Researcher: The binder covers a patch of strands, loops and neighbouring helices on an anti-sigma factor from an unclassified Bosea, possibly just one domain of the protein.

The target sequence is: MTGSARDTLLARDLLSAHLRSLQQESPIQVASSDAHTVKPWFAGKVDFSPEVRDLAAQGYPLLGGRLDTIAGRRVGVLVYKRRLHLINVFAWASDAPDTAPALTKRNGYNLLSWTRGGVVYTAVSDLDGDELKQLSQML

The starting minibinder, 89 residues long, is: MRSREAQILEAMVAYLVARERGESLAEARERFPDRIPEEELRREFEEMGRRFGFRAGNVTLEDMIEEFEFKADRDPVAAEALERLRAAA

The two are predicted to dock like this:
């Protein structure tokens, strides 16, 4: 599968997971704004340790975390909120080098991806793209 | 008696109608009681809630106010919607 075709399928899967989370009674499995609760909750559930921060003072409160499946792979999800907008930050382990955030758009949603410290993050939301980039800079 | 959530729904859906038709918020709101059955209005609210993630417990009135404040400087319909939303509180 080519890199462009794989990226398209991945974006479709991420958006689908985001949309499903909006239809659930709750988008979270560990309900806590405390990074010291959410980060260790992932231990033993995923094969990496995500960066977790409560950013409520910056206007991006952490609601909690969950597990999800993207392209047949178990991933961690950090769930943030900005005003009306839910933000799912999908995370999984990767050997890829660190990258700056890259924004793509699909069906009225923004997908912002970056790699840092052996973890790929993709934030998915209908939040304004510049505000989504602000979140990535503060994580 | 209309619930707080129904009042929010009216403001949100009226804003979308006003934006789509180039109308004031007040003009858009008059169309709903007469032209869109309450079940259809609620269905539109549920669709917006899926897009914005404001299901029960997810979104506060303050979140709505802040979003409309974010838009109000560039969008006079959002400014009108903000006034209606605050009056409903």
């Amino acid at each position: 599968m080519t890199g462009s075709a794989r990226d398209t399928l991945l974006a479709r899967d991420l958006l689908s997971a985001h949309l499903r989370s909006l239809q659930q009674e709750s988008p979270i499995q560990v309900a806590s704004s405390d990074a010291h609760t959410v980060k260790p909750w992932f231990a033993g559930k995923v094969d990496f340790s995500p960066e977790v921060r409560d950013l409520a003072a910056q206007g991006y409160p952490l609601l909690g975390g969950r597990l999800d499946t993207i392209a047949g792979r178990r991933v961690g999800v950090l769930v943030y909120k900005r005003r009306l907008h839910l933000i799912n930050v999908f995370a999984w382990a990767s050997d890829a080098p660190d990258t700056a955030p890259a924004l793509t758009k699909r069906n009225g949603y923004n997908l912002l991806s970056w790699t840092r410290g052996g973890v790929v993050y993709t934030a998915v939301s209908d939040l304004d793209g510049d505000e989504l980039k602000q979140l990535s800079q503060m994580l | 008696m209309r619930s707080r959530e129904a009042q929010i729904l009216e403001a949100m859906v009226a804003y979308l109608v006003a934006r789509e038709r180039g109308e004031s918020l007040a003009e858009a709101r008059e169309r709903f009681p007469d032209r869109i059955p309450e079940e259809e209005l609620r269905r539109e609210f549920e669709e917006m809630g899926r897009r914005f993630g404001f299901r029960a417990g997810n979104v506060t009135l303050e979140d709505m106010i802040e979003e409309f404040e974010f838009k109000a400087d560039r969008d006079p319909v959002a400014a009108e919607a903000l006034e209606r939303l605050r009056a409903a509180a």

Modeller: All the structures and outcomes I describe are computed, not measured, and real binding may differ. Each mutant is compared with the incumbent, the leading design at that point.

Researcher: Take M to F at position 64 of the binder. Good idea or bad idea for binding?

Modeller: Good idea: predicted affinity rises. The starting design has no reliable placement on the target, whereas F64, in binder helix 4, rests against target L84. A broad aromatic ring plausibly covers that exposed leucine better than a flexible methionine. This mutant becomes the incumbent.

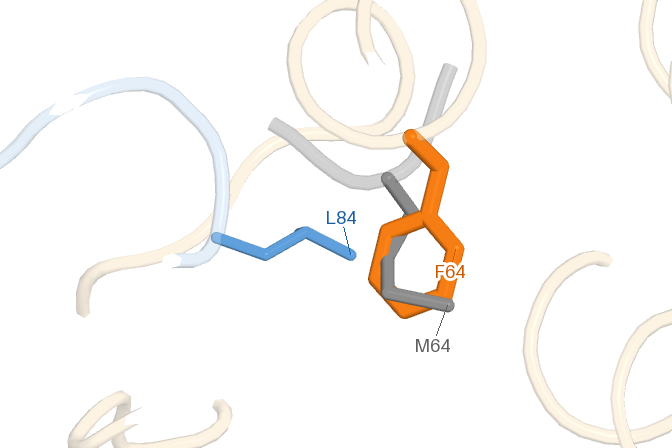
M to F at position 64 beside target L84, with the old side chain gray, the new one orange and target residues blue. The close-ups each come from a single predicted structure, whose polar contacts are dashed; the text follows the consensus of the predictions, so the two can differ.

Researcher: Is the mutant with D to L at position 63 a stronger binder?

Modeller: No, it is predicted to be much weaker. Binder D63, also in helix 4, forms a salt bridge with target K81 and lies against target R83. Leucine offers these positive residues no opposite charge, which may explain why the binder no longer docks convincingly. D63 stays.

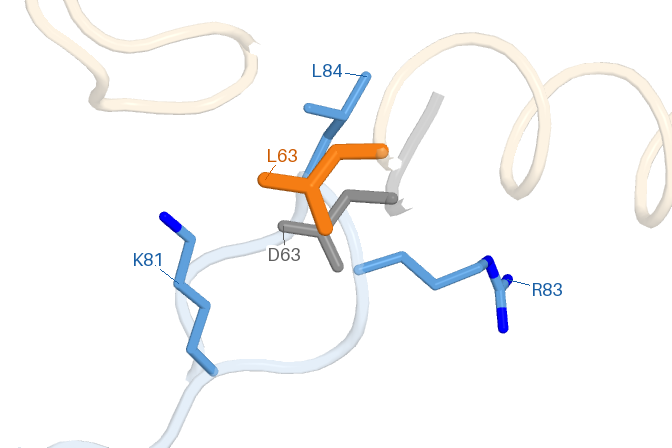
D to L at position 63, with target K81, R83 and L84.

Researcher: With R to I at position 55, would you anticipate weaker binding than the incumbent's?

Modeller: No, comparable binding is anticipated. In a binder loop, R55 hydrogen-bonds to the backbone of target Q24, while isoleucine leans on target K81 and L86. Nonpolar contact seems to make up for the lost bond. The incumbent keeps R55.

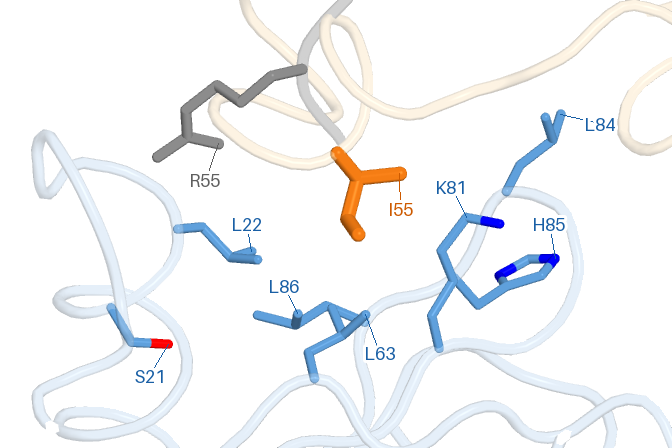
R to I at position 55, with target residues including L22, K81 and L86.

Researcher: What about F to H at position 52 together with E to R at position 80: good idea or bad?

Modeller: Good idea, with a large predicted gain. In binder helix 3, F52 touches target L84 and H85. H52 does too, but it also meets and hydrogen-bonds to target D126, and its backbone bonds to that of target L86. Binder R51 gains a backbone hydrogen bond to target Y109. Histidine's polar ring looks suited to a spot bordered by both leucine and aspartate. Position 80, in helix 5, has no lasting hold on the target with either residue, so the contacts point to H52, though neither replacement is tested alone. Both carry forward.

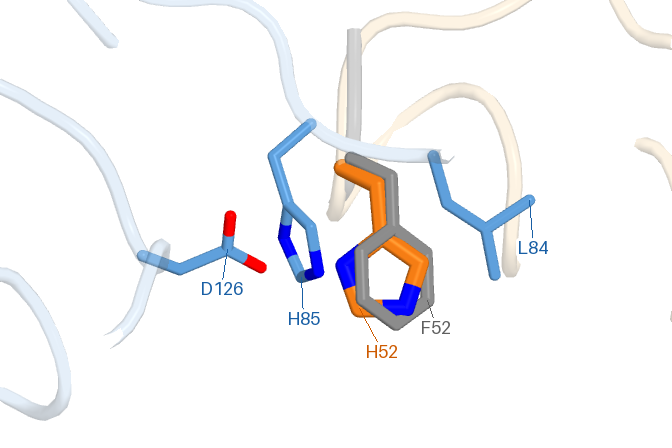
F to H at position 52, with target L84, H85 and D126.

Researcher: Does A to P at position 56 give a stronger binder?

Modeller: No, it is expected to bind about as well. Neither residue engages the target consistently, and the binder loop apparently tolerates proline's rigidity here. A56 remains.

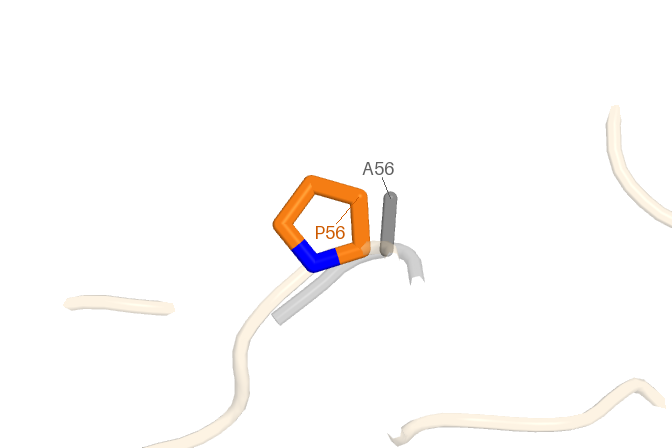
A to P at position 56, with no target residue near enough to draw.

Researcher: Would you expect A to L at position 81 to weaken binding?

Modeller: No, I would expect better binding. Neither residue at this site in binder helix 5 stays in touch with the target, so contacts don't explain the gain. Leucine might help the binder's own helices fit together, but that is conjecture. L81 joins the incumbent.

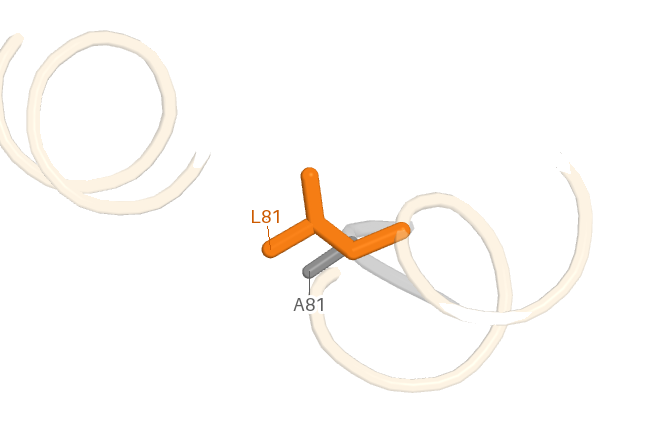
A to L at position 81, with no target residue close enough to show.

Researcher: Consider R to Y at position 55, D to M at position 63 and F to M at position 64, all together. Good idea or bad?

Modeller: Bad idea: predicted binding drops sharply. No trustworthy complex emerges. The mutant gives up the arginine's bond to target Q24, the aspartate's salt bridge with target K81 and the ring on target L84. Earlier results make positions 63 and 64 the suspects, but the blame can't be divided. None is kept.

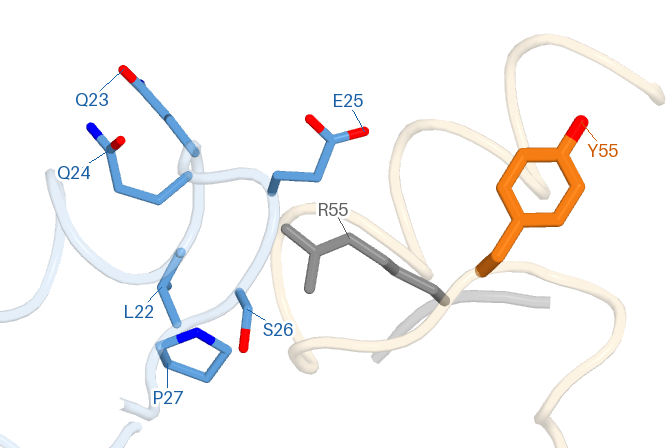
R to Y at position 55, with the mutant laid onto the earlier design's pose near target L22, Q24 and E25.

Researcher: Is binding stronger with F to L at position 64, E to D at position 66 and F to K at position 70?

Modeller: No, the prediction is far weaker binding. All sit in binder helix 4: F64 meets target L84, E66 meets target R83, and F70 lies across target R83, D128 and E131. The mutant's placement is uncertain. Losing the aromatic rings could be responsible, though the shorter acid may contribute. The incumbent stands.

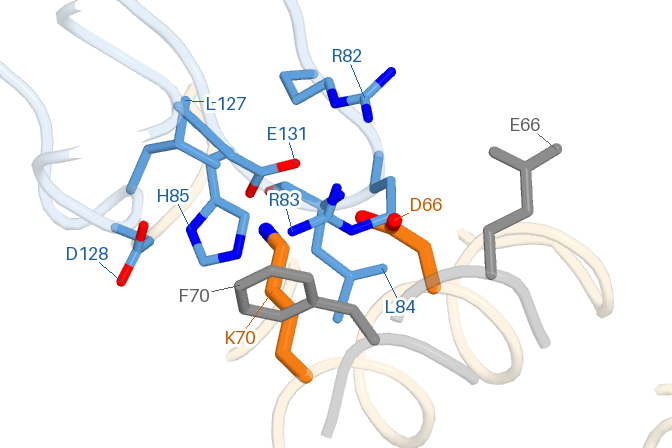
F to K at position 70 and E to D at position 66, laid onto the earlier design's pose near target R83, D128 and E131.

Researcher: Would you anticipate weaker binding from P to G at position 37, G to E at position 57 and E to A at position 83?

Modeller: No, better binding is anticipated. Binder positions 37 and 57 are in loops and 83 is in helix 5, and none holds on to the target before or after. The contacts offer no explanation, and no single replacement can take the credit. All three are kept.

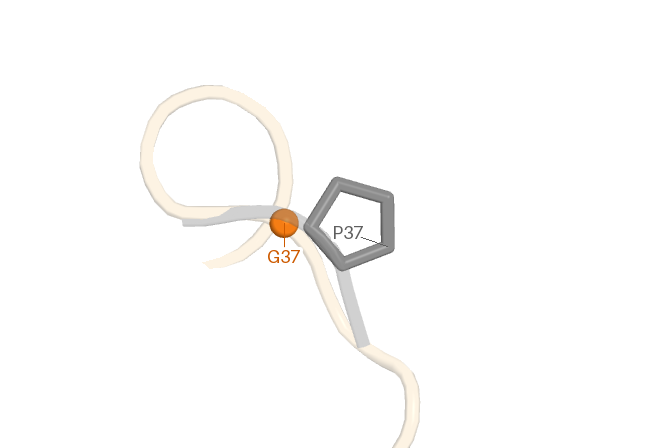
P to G at position 37, with no target residue within drawing range.

Researcher: F to I at position 64, on its own: good idea or bad?

Modeller: Bad idea, with a steep fall in modelled affinity. Isoleucine still touches target L84, and binder V59 now does too, but binder H52 loses its contact with target L84 and H85. Being hydrophobic seems insufficient here: the ring's size and shape may keep the neighbouring contacts aligned. F64 stays.

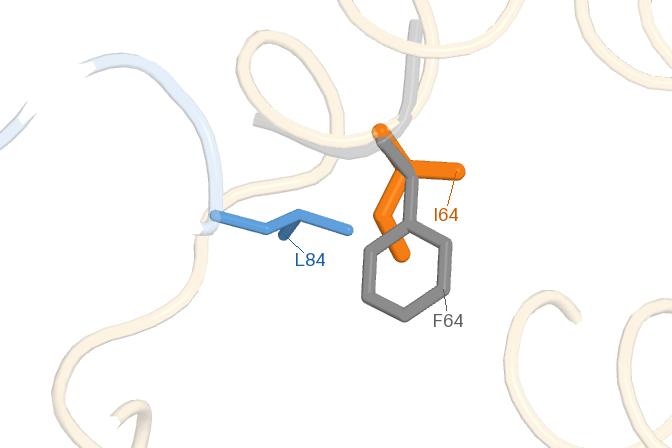
F to I at position 64, beside target L84.

Researcher: Is the mutant combining I to L at position 36, H to K at position 52 and F to M at position 64 stronger?

Modeller: No, it is computed to bind much more weakly. Binder loop position 36 is uninvolved at the interface either way. K52 only grazes target L84, H85, L86 and D126, without histidine's hydrogen bonds, while M64 and binder V59 touch target L84. A flexible lysine seems a poor substitute for the ring, even near an aspartate, but losing F64 could also account for the drop. The incumbent is unchanged.

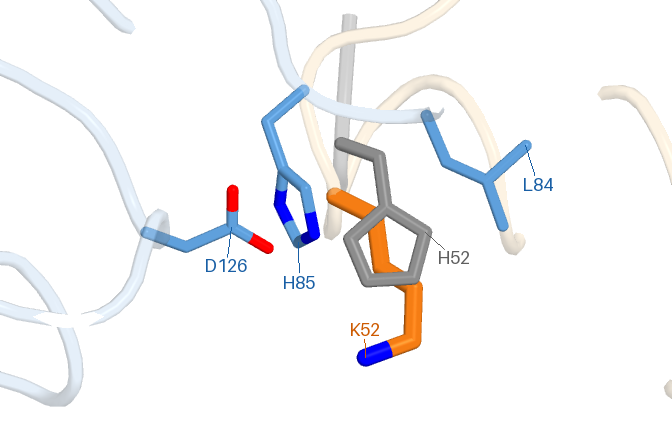
H to K at position 52, with target L84, H85 and D126.

Researcher: Should E to R at position 66 bind less well than the incumbent?

Modeller: No, similar binding is expected. Both residues lie against target R83. Since reversing the charge makes little difference, this contact probably depends more on the side chain's length than on its tip. E66 is retained.

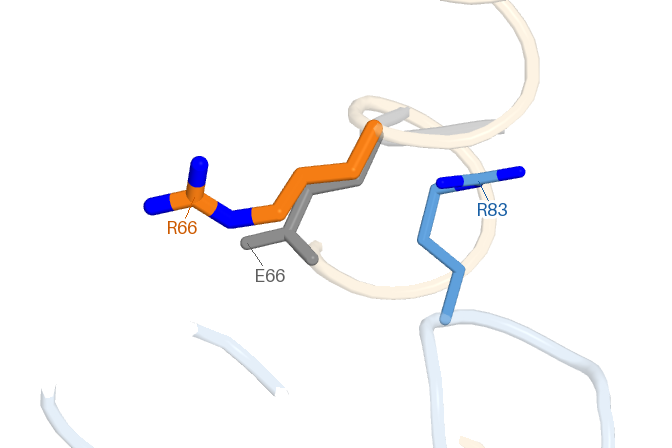
E to R at position 66, beside target R83.

Researcher: And E to I at position 67, good idea or bad?

Modeller: Bad idea: predicted affinity falls a long way. From helix 4, binder E67 forms a salt bridge with target R83, hydrogen-bonds to target H85 and nestles against target L84 and H85. Isoleucine can make neither polar interaction, a likely reason the mutant finds no dependable binding position. E67 stays.

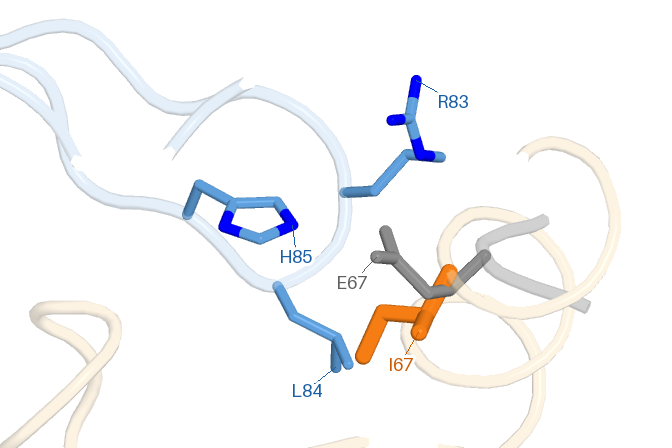
E to I at position 67, laid onto the earlier design's pose beside target R83, L84 and H85.

Researcher: Does D to N at position 34 make a stronger binder?

Modeller: Yes, stronger in the prediction. The replacement removes a negative charge from a binder loop, but neither residue makes a persistent contact with the target, so the interface doesn't reveal why it helps. N34 carries forward.

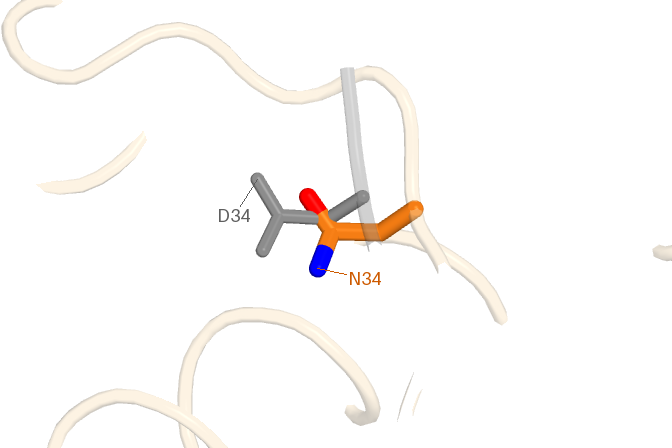
D to N at position 34, with no target residue near enough to appear.

Researcher: Would you anticipate a loss of binding from G to R at position 53?

Modeller: Yes, far weaker binding is anticipated. Binder G53, in a loop, just brushes target L22, L84 and L86. Arginine hydrogen-bonds to the backbone of target S21, Q24 and E25 and touches target L22, P27 and L86, while binder D63 picks up target L84. However, binder R51 loses its bond to target Y109, and binder H52 loses both its contact with target H85 and its backbone bond to target L86. The bulk seems to displace contacts worth more than those it adds. G53 remains.

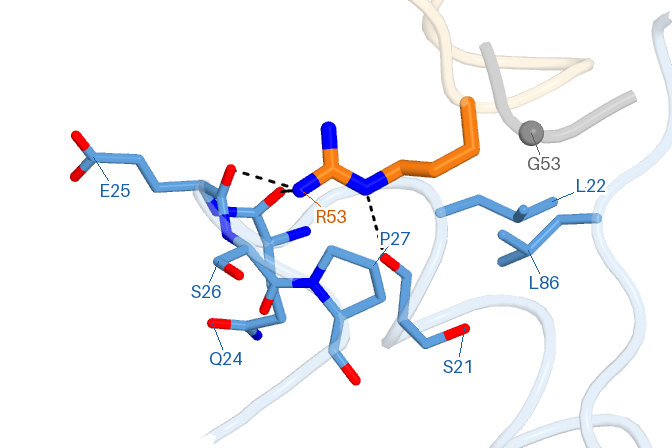
G to R at position 53, with target residues including S21, L22, Q24, E25 and L86.

Researcher: R to P at position 55: good idea or bad?

Modeller: Bad idea; modelled binding drops heavily. Binder R55 by now bonds to the backbone of target Q24 and E25, whereas proline has no regular contact. Target H85 loses contact with binder H52 and E67, while binder F54 gains target K81 and H85, and binder D63 gains target L84. Isoleucine is tolerated here, so the missing hydrogen bonds are unlikely to be the whole cause. Proline may distort the loop while offering nothing in return. R55 stays.

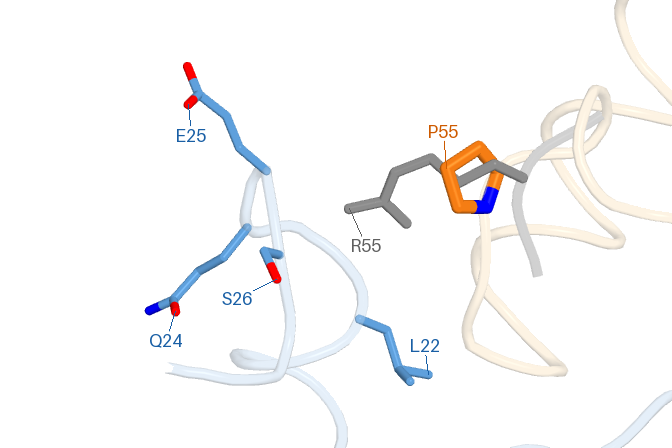
R to P at position 55, with target L22, Q24, E25 and S26.

Researcher: Is the mutant with F to L at position 64 and F to L at position 70 a stronger binder?

Modeller: No, it is predicted to be far weaker, and its place on the target is unresolved. Leucine stays nonpolar but probably cannot match the flat surfaces that F64 offers target L84 and F70 offers target R83, D128 and E131. Their separate shares are unknown. Both phenylalanines stay.

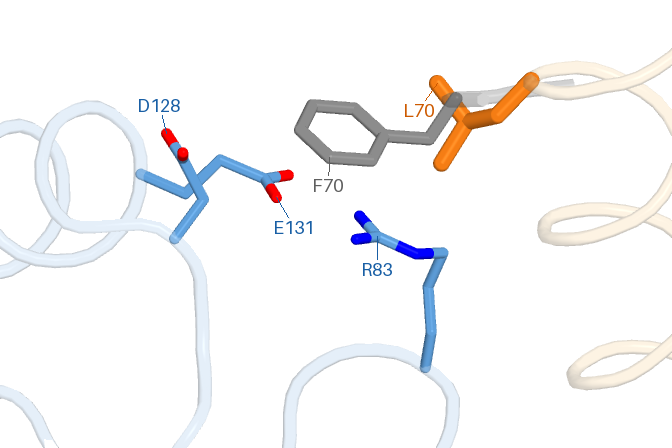
F to L at position 70, with target R83, D128 and E131.

Researcher: Would you expect F to R at position 70, alone, to bind less well?

Modeller: Yes, much weaker binding is expected. Arginine could in principle pair with target D128 or E131, but it would also sit by the positive target R83, and no credible complex forms. This isolates position 70 and suggests that a flat, uncharged ring suits this mix of charges. F70 is kept.

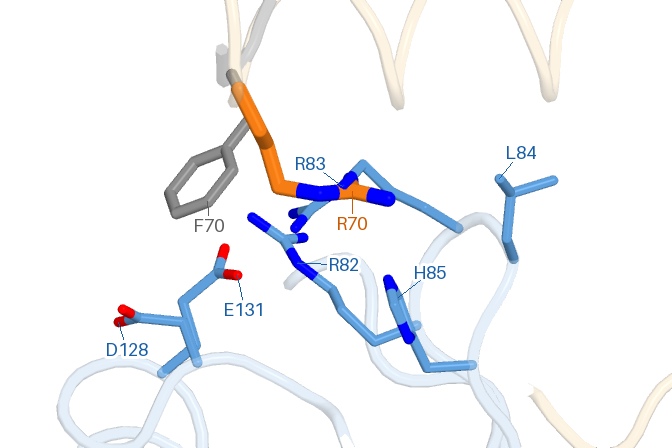
F to R at position 70, laid onto the earlier design's pose near target R83, D128 and E131.

Researcher: How about F to Y at position 54, good idea or bad?

Modeller: Bad idea, with a large predicted loss. Either ring touches target L84 from this binder loop, but with tyrosine, binder H52 loses that leucine and binder R50 meets target Q23. The added hydroxyl may fit poorly and shift the binder, though the contacts don't settle it. F54 stays.

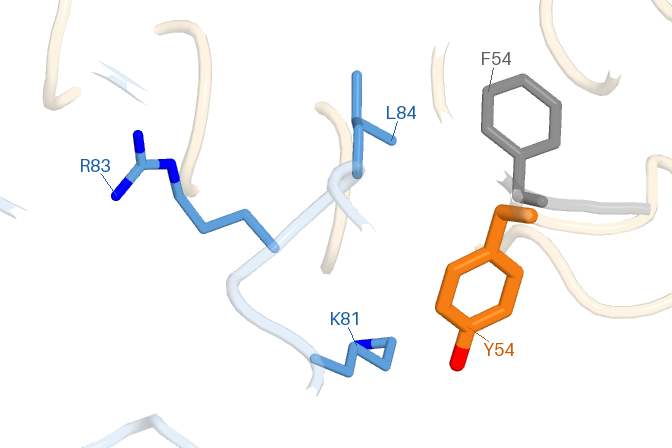
F to Y at position 54, with target K81, R83 and L84.

Researcher: Which design comes out best overall?

Modeller: The incumbent carrying N34, G37, H52, E57, F64, R80, L81 and A83. It has a confidently modelled interface and is predicted to bind far better than the starting design.

Its sequence is: MRSREAQILEAMVAYLVARERGESLAEARERFPNRIGEEELRREFEEMGRRHGFRAENVTLEDFIEEFEFKADRDPVAARLLARLRAAA

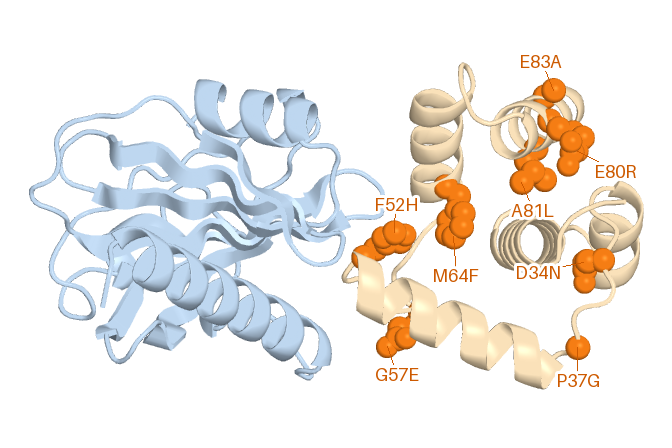
The whole final complex, with the target pale blue, the binder pale orange and side chains that differ from the start as orange spheres.

Researcher: So what does this target want from a binder?

Modeller: The predictions favor surrounding target L84 with rings: phenylalanine at binder positions 54 and 64, and histidine at 52, which also bonds to target D126 and, through its backbone, target L86. Beside it, binder R51 makes a backbone hydrogen bond to target Y109. They favor acids at binder positions 63 and 67, facing target K81 and R83, and phenylalanine at 70, across target R83, D128 and E131.

There is some freedom: binder position 55 accepts arginine or isoleucine, and 66 accepts glutamate or arginine. Replacements away from the interface can also help, for reasons that remain unclear.

The predictions argue against making those acids nonpolar, trading the phenylalanines for non-aromatic residues, adding a hydroxyl at 54, putting proline at 55, or crowding the glycine site at 53. New contacts appear to be poor compensation when they disturb the fit around target L84 and H85.